# Editing a nanobody against a PEP-CTERM protein

The target is a PEP-CTERM protein-sorting domain-containing protein from Betaproteobacteria.

Target sequence: MELTEINQTHTLQQFDASLGTLNSVTITLDGRVLSSASLLNEAAQTQIFGFVSTENFFLTGPGSIFQTFDAPLFNYGPSPIAGGQRVDLGAQDISNTLTFTAADLGSFIGGGTVDFLCTTAISNTQTGGGGNILIEQSTTAGCGLNVVYDYTADTPVEVPEPGSLALLGVAALGLVAVRRRRS

The site lies mainly along strands, taking in residues from N56 to P72, S95 to T101 and T119 to S123. The binder is a 124-residue nanobody.

Starting sequence: QVQLQESGGGLVQAGGSLRLSCTVSGRTPSNFAMGWFRQAAGKGREFVAAMLWNSGITYHTDSVKGRFTISKDSAKNTMYLQMNSLKPEDTAVYYCAHQAVRTPNSKPENDVNWGQGTQVTVSS

Backbone model:
Amino acid sequence: MELTEINQTHTLQQFDASLGTLNSVTITLDGRVLSSASLLNEAAQTQIFGFVSTENFFLTGPGSIFQTFDAPLFNYGPSPIAGGQRVDLGAQDISNTLTFTAADLGSFIGGGTVDFLCTTAISNTQTGGGGNILIEQSTTAGCGLNVVYDYTADTPVEVPEPGSLALLGVAALGLVAVRRRRS
Amino acid sequence: QVQLQESGGGLVQAGGSLRLSCTVSGRTPSNFAMGWFRQAAGKGREFVAAMLWNSGITYHTDSVKGRFTISKDSAKNTMYLQMNSLKPEDTAVYYCAHQAVRTPNSKPENDVNWGQGTQVTVSS
């Protein structure tokens, strides 16, 4: 049984209060998992076997951010597998997006940075098989993070081009965008 | 509606131990996570540890690995945080948190449920 656990830190710039009043912080977590599996009955007789595999994504961040979701990978049986039979469960390439807003805006305001931590883990359960089923599974997973600051300028000012205010996450999939709104 | 009650906080000398408890009551989804957060005076609330209730998978922030252990008693609907080798920087209000584990088609507005917190003070 292969356990996938990743631990990815995303470091993002805080919102600069000199730009105006922060109205909301929207966070988008993109989870991706690639997994392939097969089941081999190594016994001579038929075995009834069930196999459920799920990847969990777990995100924490500033302002009490606590989000988790599952990506189902495989849900086999319970079904008979003949002696010597290999069942190829194939490959799963699952992308899942979770979007939410921060409850504590103050944690995002300042001249420094904040960190998000994305951690993944696989959960496999099985039934039956009598100890005779070889599970072969290869799994990789990763997290992407996009953060959008929505703010109101306190006075009319020239706004730098979005690329000048963009923040990039440290992880392979992290992005930060600044979205100006006038009220 | 989920309700959370923390207990077990107090004053302890550096190097000492405390065990926090969080009892879950009310209507909960079948697949959920629980966690501990802490907030020191003048600071934001920060993650300490969490567990997936059904699978038992746990997560810990780096600063507490090896010192803090999260666990549960399913019969009592209670999560625990065993805190060992306590340091003055562990001084904070500790909050229990509860959240349903989302699926790909879940609504984006699933909220975290919080307890009222329990104070932990570690003297040097």
């Amino acid at each position: 049984m292969e356990l996938t656990e990743i631990n990815q830190t995303h470091t993002l710039q805080q919102f600069d209060a000199s730009l105006g009043t922060l109205n909301s912080v929207t966070i988008t977590l993109d989870g991706r998992v690639l997994s392939s599996a097969s089941l081999l009955n190594e016994a001579a007789q038929t075995q009834i076997f069930g196999f459920v595999s799920t990847e969990n994504f777990f995100l924490t961040g500033p302002g009490s951010i606590f989000q988790t979701f599952d990506a189902p990978l495989f849900n086999y049986g319970p079904s008979p597998i003949a002696g010597g039979q290999r069942v190829d469960l194939g490959a799963q390439d699952i992308s899942n997006t979770l979007t939410f807003t921060a409850a504590d805006l103050g944690s995002f305001i300042g001249g420094g940075t904040v960190d998000f931590l994305c951690t993944t883990a696989i959960s496999n359960t099985q039934t039956g098989g009598g100890g005779n089923i070889l599970i072969e599974q290869s799994t990789t997973a990763g997290c992407g993070l996009n953060v959008v600051y929505d703010y109101t300028a306190d006075t009319p000012v020239e706004v730098p081009e979005p690329g000048s205010l963009a923040l990039l996450g440290v992880a392979a999939l992290g992005l930060v965008a600044v979205r100006r709104r006038r009220s | 509606q989920v309700q959370l009650q923390e207990s077990g906080g107090g004053l302890v000398q550096a190097g000492g131990s405390l065990r926090l408890s969080c009892t879950v009551s009310g209507r909960t989804p079948s697949n959920f996570a629980m966690g501990w957060f802490r907030q020191a005076a003048g600071k934001g609330r920060e993650f300490v540890a969490a567990m997936l209730w059904n699978s038992g998978i746990t997560y810990h922030t780096d600063s507490v690995k090896g010192r803090f252990t999260i666990s549960k008693d399913s019969a009592k609907n209670t999560m625990y945080l065993q805190m060992n080798s306590l340091k003055p920087e562990d001084t904070a209000v500790y909050y229990c948190a509860h959240q349903a584990v989302r699926t790909p088609n879940s609504k984006p507005e699933n909220d975290v449920n919080w307890g009222q917190g329990t104070q932990v003070t570690v003297s040097s």

Numbering is sequential along each chain, with no antibody scheme. All structures and binding effects here are computed, not measured. Each step is compared with the baseline, the best design so far. Edits are always to the binder.

## Step 1: A50L + T103N + V112A

A50 in CDR2 rests against target F58 and F66. In CDR3, T103 grazes target D70 and V112 meets target F66. Do these edits raise predicted binding?

Result: They don't; they lower it sharply.

No reliable pose emerges, so there are no new contacts to read. Leucine may crowd the two aromatic rings, while alanine may leave a gap.

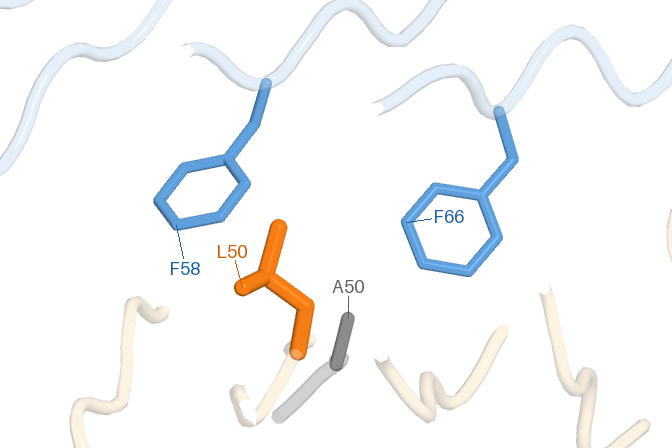
A50L beside target F58 and F66, with the old side chain gray, the new one orange and target residues blue. In every panel, a dashed line is a polar contact in that particular model; only those that persist from model to model count as bonds in the text.

## Step 2: P104G + K107E + N110D

All three sit in CDR3. P104 lies against target P72 and N96, K107 has no lasting contact, and N110 brushes target Q67. Would this variant hold on more firmly?

Result: Yes, more firmly in the model. It becomes the baseline.

G104 makes a backbone hydrogen bond with target D70. T103 now meets target P72 and N105 bonds to the backbone of target T97, though R102 loses its backbone bond to target T68. E107 and D110 contribute little contact. Glycine's flexibility may let the loop settle along the strands.

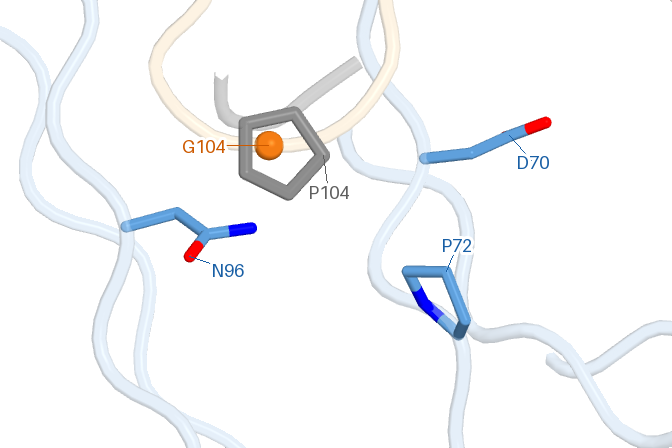
P104G with target D70, P72 and N96.

## Step 3: A100E + R102Q

In CDR3, A100 skims target T68. R102 leans on target F69 and L98 and pairs backbones with target D70. Better, worse or a tie?

Result: Worse, by prediction.

Q102 keeps target F69 and D70 and adds a backbone bond to T68, but loses L98. That lost hydrophobic contact may matter, as may the charge on E100, which gains no partner.

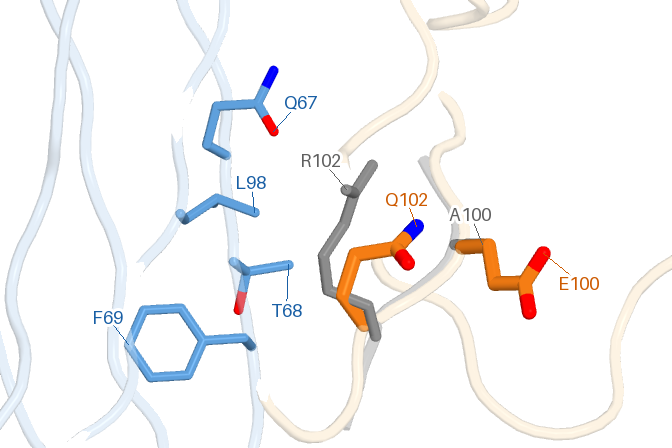
R102Q and A100E with target Q67, T68, F69 and L98.

## Step 4: M34W + H98Y + N105V

M34 in CDR1 and H98 in CDR3 only graze target F66, while N105 bonds to the backbone of target T97. Good idea or bad idea?

Result: Bad idea; predicted binding drops.

V105 trades its hydrogen bond for contact with target F69. Binder A33 reaches target F66, but W34 still only grazes it and Y98 loses touch. The added bulk seems to buy little.

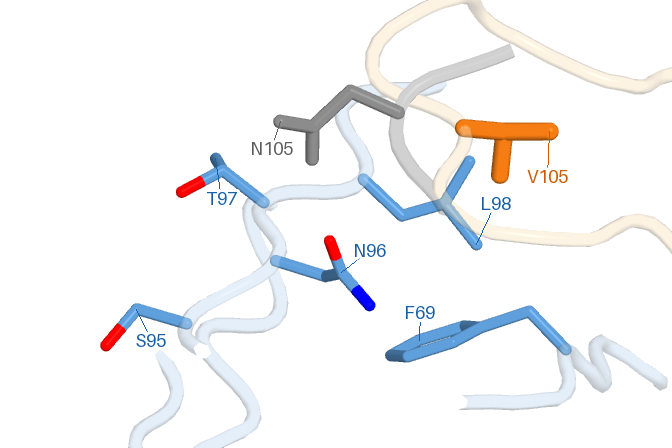
N105V with target F69, S95, N96, T97 and L98.

## Step 5: I57A + Y59R + R102K

In CDR2, I57 covers target A121 and S123, while Y59 hydrogen-bonds to target N56 and lies against F58 and T119. R102 contacts target F69, L98 and D70. Does predicted binding rise?

Result: It doesn't; it falls steeply.

A57 loses its contacts, R59 loses the bond to target N56, and K102 lets go of target L98. Framework residues F37 and F47 also leave target S64 and F58, respectively. The interface probably loosens in several places at once.

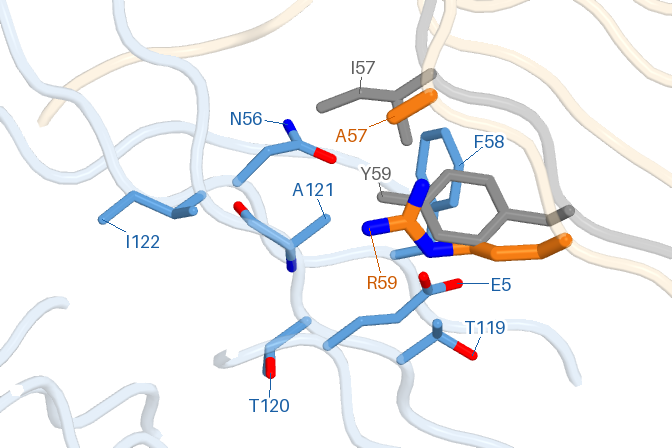
Y59R and I57A with target N56, F58, T119 and A121.

## Step 6: N105Y + E109L + V112F

Within CDR3, N105 bonds to target T97, E109 brushes target Q67, and V112 rests on target F66. Would these larger or greasier side chains grip more firmly?

Result: No, the modelled grip is far weaker.

Y105 lies against target T97 and L98 without the hydrogen bond. L109 and F112 keep their predecessors' partners. Losing that bond may contribute, but the contacts hardly explain so large a fall.

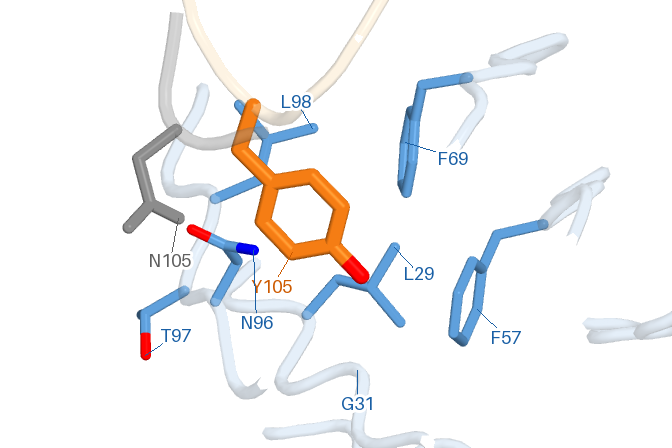
N105Y with target F69, N96, T97 and L98.

## Step 7: Y59F + T103S + D110E

Y59 bonds to target N56, T103 sits against target P72, and D110 skims target Q67 and T101. Is this variant better, worse or tied?

Result: Much worse, as computed.

F59 keeps target F58 and T119 and adds A121, but has no hydroxyl to offer N56. S103 loses target P72, and E110 makes no lasting contact. Even conservative swaps can remove the atoms that touch the target, which probably explains this loss.

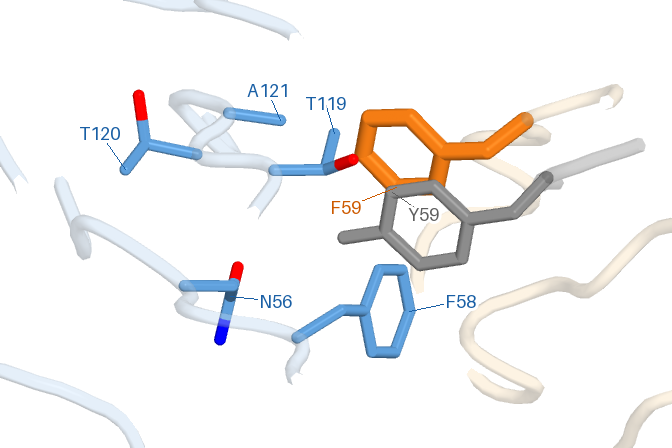
Y59F with target N56, F58, T119 and A121.

## Step 8: I57Y + Y59L + G104S

I57 covers target A121 and S123, Y59 bonds to target N56, and G104 pairs backbones with target D70. Are these edits a good idea for binding?

Result: A bad one; predicted affinity plunges.

Y57 bonds to target E5 and touches F58, but leaves S123. L59 cannot bond to target N56, and S104 loses contact. New backbone-directed bonds from R102 and N105 apparently fail to compensate.

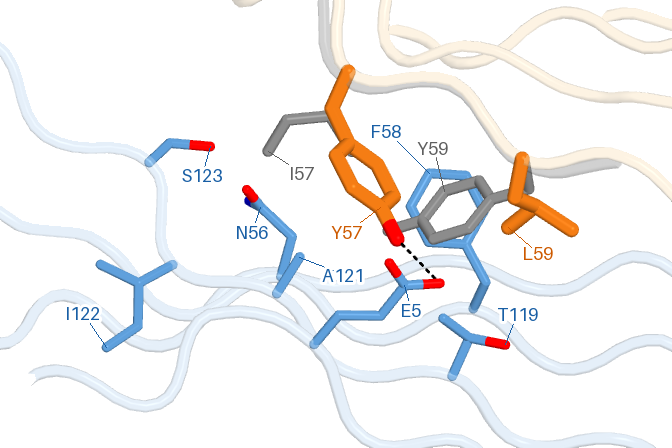
I57Y and Y59L with target E5, N56, F58, A121 and S123.

## Step 9: L52A + G104P

L52 in CDR2 rests on target N56, and G104 bonds to target D70. Does shortening one and restoring proline at the other raise predicted binding?

Result: It doesn't; binding falls a long way.

A52 scarcely reaches target N56. P104 meets target N96 but has no backbone NH to donate. Much of step 2 unwinds: T103 leaves target P72 and N105 leaves T97, while R102 swaps target D70 for Q67 and T68. Proline probably reshapes the loop, though L52A may share the cost.

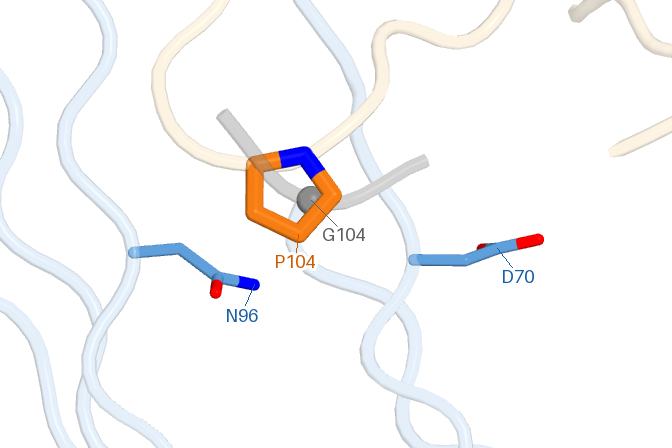
G104P with target D70 and N96.

## Step 10: A50F + T103N + P108S

A50 contacts target F58 and F66, T103 meets target P72, and P108 in CDR3 lies on target L98 and T99. Would the binder hold tighter with these edits?

Result: No, it is predicted to hold far less tightly.

F50 adds target T119, but Y59 loses target N56 and F58, suggesting that the new ring displaces it. N103 leaves target P72 and S108 makes only glancing contacts, although S106 gains a backbone bond with target T99.

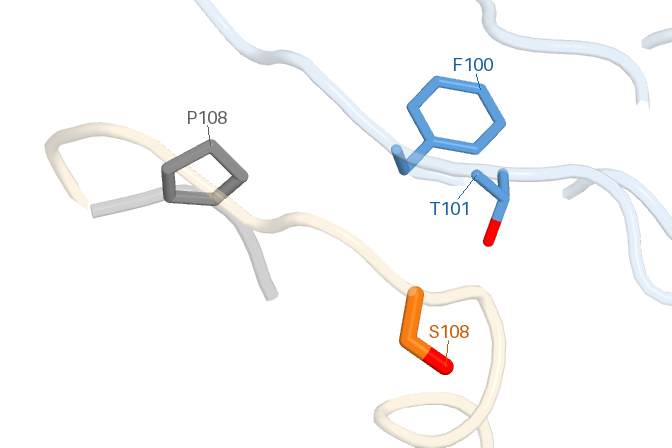
P108S with target F100 and T101, the old binder laid onto the new pose.

## Step 11: R102Y + P108V

R102 touches target F69 and L98 and pairs with the D70 backbone. P108 rests on target L98 and T99. Which tag fits: better, worse or tie?

Result: Better, in the prediction. This is the new baseline.

Y102 gives up target F69 but keeps L98, unlike glutamine or lysine, and bonds to the backbones of T68 and D70. V108 also keeps target L98 and, having the NH that proline lacks, pairs with T99. S106 adds backbone bonds to target T97 and T99. CDR3 seems to zip along the strand.

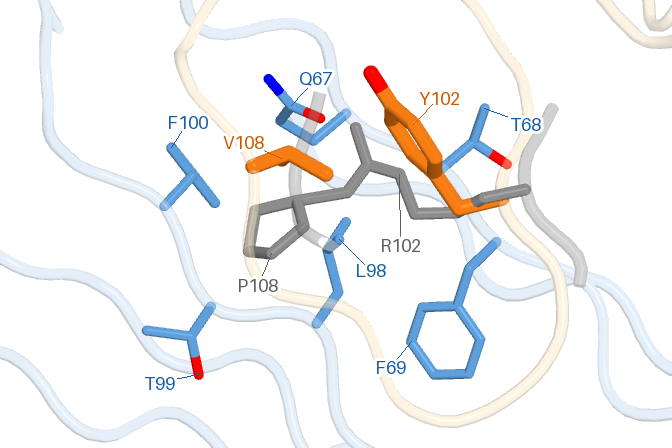
R102Y and P108V with target T68, F69, L98 and T99.

## Step 12: G35I + I57T + N105Y

G35 in CDR1 grazes target F66, I57 covers target A121 and S123, and N105 hydrogen-bonds to target T97. Good move or bad?

Result: Bad; expected binding drops sharply.

The model finds no trustworthy pose, so any explanation is tentative. Isoleucine may not fit where glycine sat, and threonine offers less hydrophobic surface at 57.

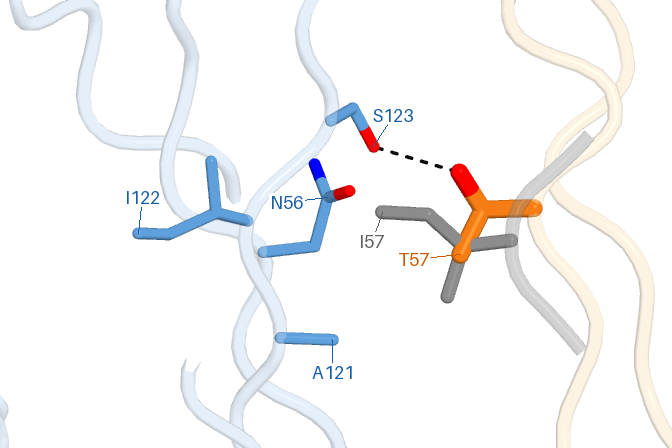
I57T with target N56, A121, I122 and S123.

## Step 13: S55T + Q99T + E107I

S55 in CDR2 brushes target S123. In CDR3, Q99 touches target F66 and bonds to Q67, while E107 skims target T99. Do these edits raise predicted binding?

Result: They do, and all three join the baseline.

T55 settles against target S123, and I57 adds target I122. Binder T99 keeps target F66 and now bonds to its backbone, while I107 stays peripheral. T103 moves from target P72 to D70, and G104 loses its bond, so neither earlier contact is indispensable. The branched threonines may simply fit more snugly.

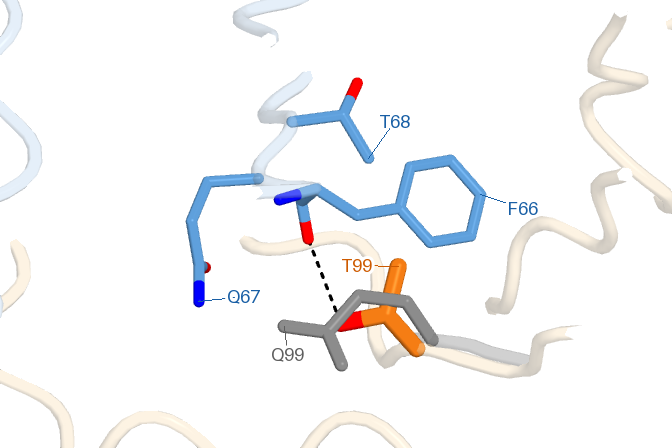
Q99T with target F66, Q67 and T68.

## Step 14: I57F + T58S

I57 now spans target A121, I122 and S123, while its CDR2 neighbor T58 has no stable contact. Would this pair give a firmer hold?

Result: No, a much looser one in the model.

F57 keeps target A121 but exchanges I122 and S123 for F58. Y59 loses target N56 and F58, and S58 still makes no contact. The new ring probably competes with Y59 for space.

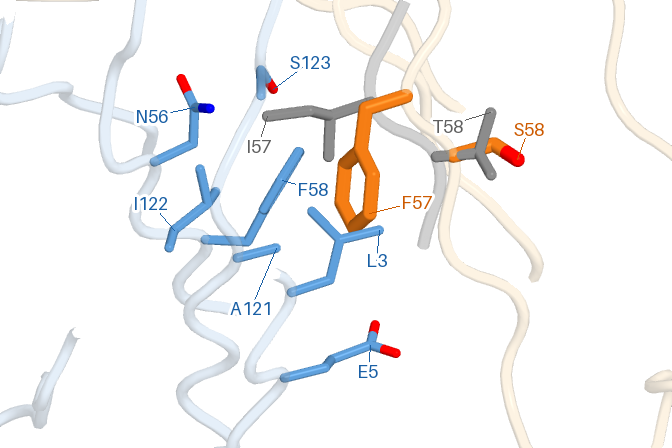
I57F and T58S with target N56, F58, A121, I122 and S123.

## Step 15: G35T + V101A + N105D

G35 skims target F66. In CDR3, V101 lies across target T68, F69 and D70, and N105 bonds to target T97. Better, worse or level?

Result: Far worse, by prediction.

A101 only grazes target T68. T35 presses on target F66, while F47 and A50 lose target F58. D105 keeps the hydrogen bond, so lost packing is a plausible cause, though the added charge could also hurt.

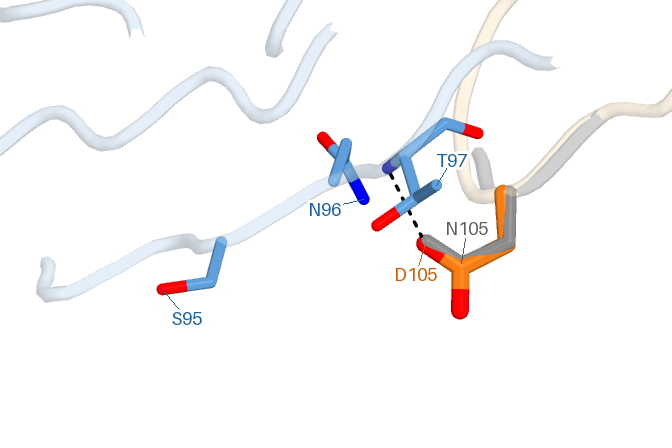
N105D with target S95, N96 and T97.

## The best design

The step 13 design is the best overall. It carries S55T + Q99T + R102Y + P104G + K107I + P108V + N110D, has a confidently modelled interface, and is predicted to bind far better than the start.

Final sequence: QVQLQESGGGLVQAGGSLRLSCTVSGRTPSNFAMGWFRQAAGKGREFVAAMLWNTGITYHTDSVKGRFTISKDSAKNTMYLQMNSLKPEDTAVYYCAHTAVYTGNSIVEDDVNWGQGTQVTVSS

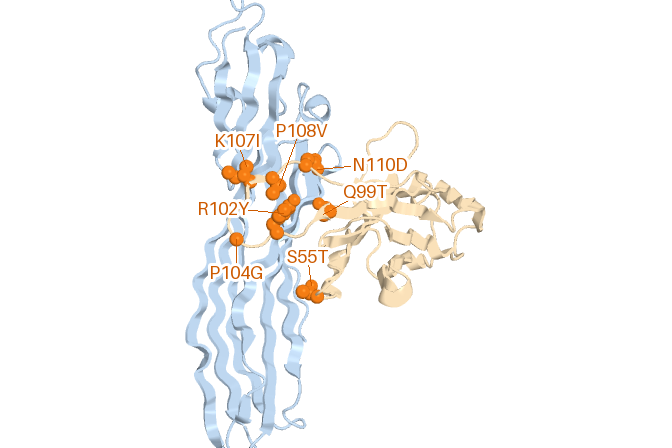
The final complex, target pale blue and binder pale orange, with side chains that differ from the start as orange spheres.

## What this target wants

Edits came in groups, so no single position's role is proven. Still, the predictions favor close hydrophobic packing around target F58 and F66, supplied by binder F37, F47, A50, A97 and V112, with T99 bonding to the F66 backbone. In CDR2, they favor a tyrosine at 59, whose hydroxyl reaches target N56, with L52 alongside and branched side chains, T55 and I57, over target A121 to S123.

In CDR3, they favor backbone pairing: Y102 with target T68 and D70, and S106 and V108 along target T97 to T99. Supporting this are valine at 101, hydrophobic contact with target L98 from 102 and 108, threonine at 103, flexible glycine at 104, and a neutral amide at 105.

The predictions argue against bulk at 35 and 50, aromatic rings at 57, trimming 52, 57 or 101 to alanine, proline at 104 or 108, and anything that costs Y59 its hydrogen bond.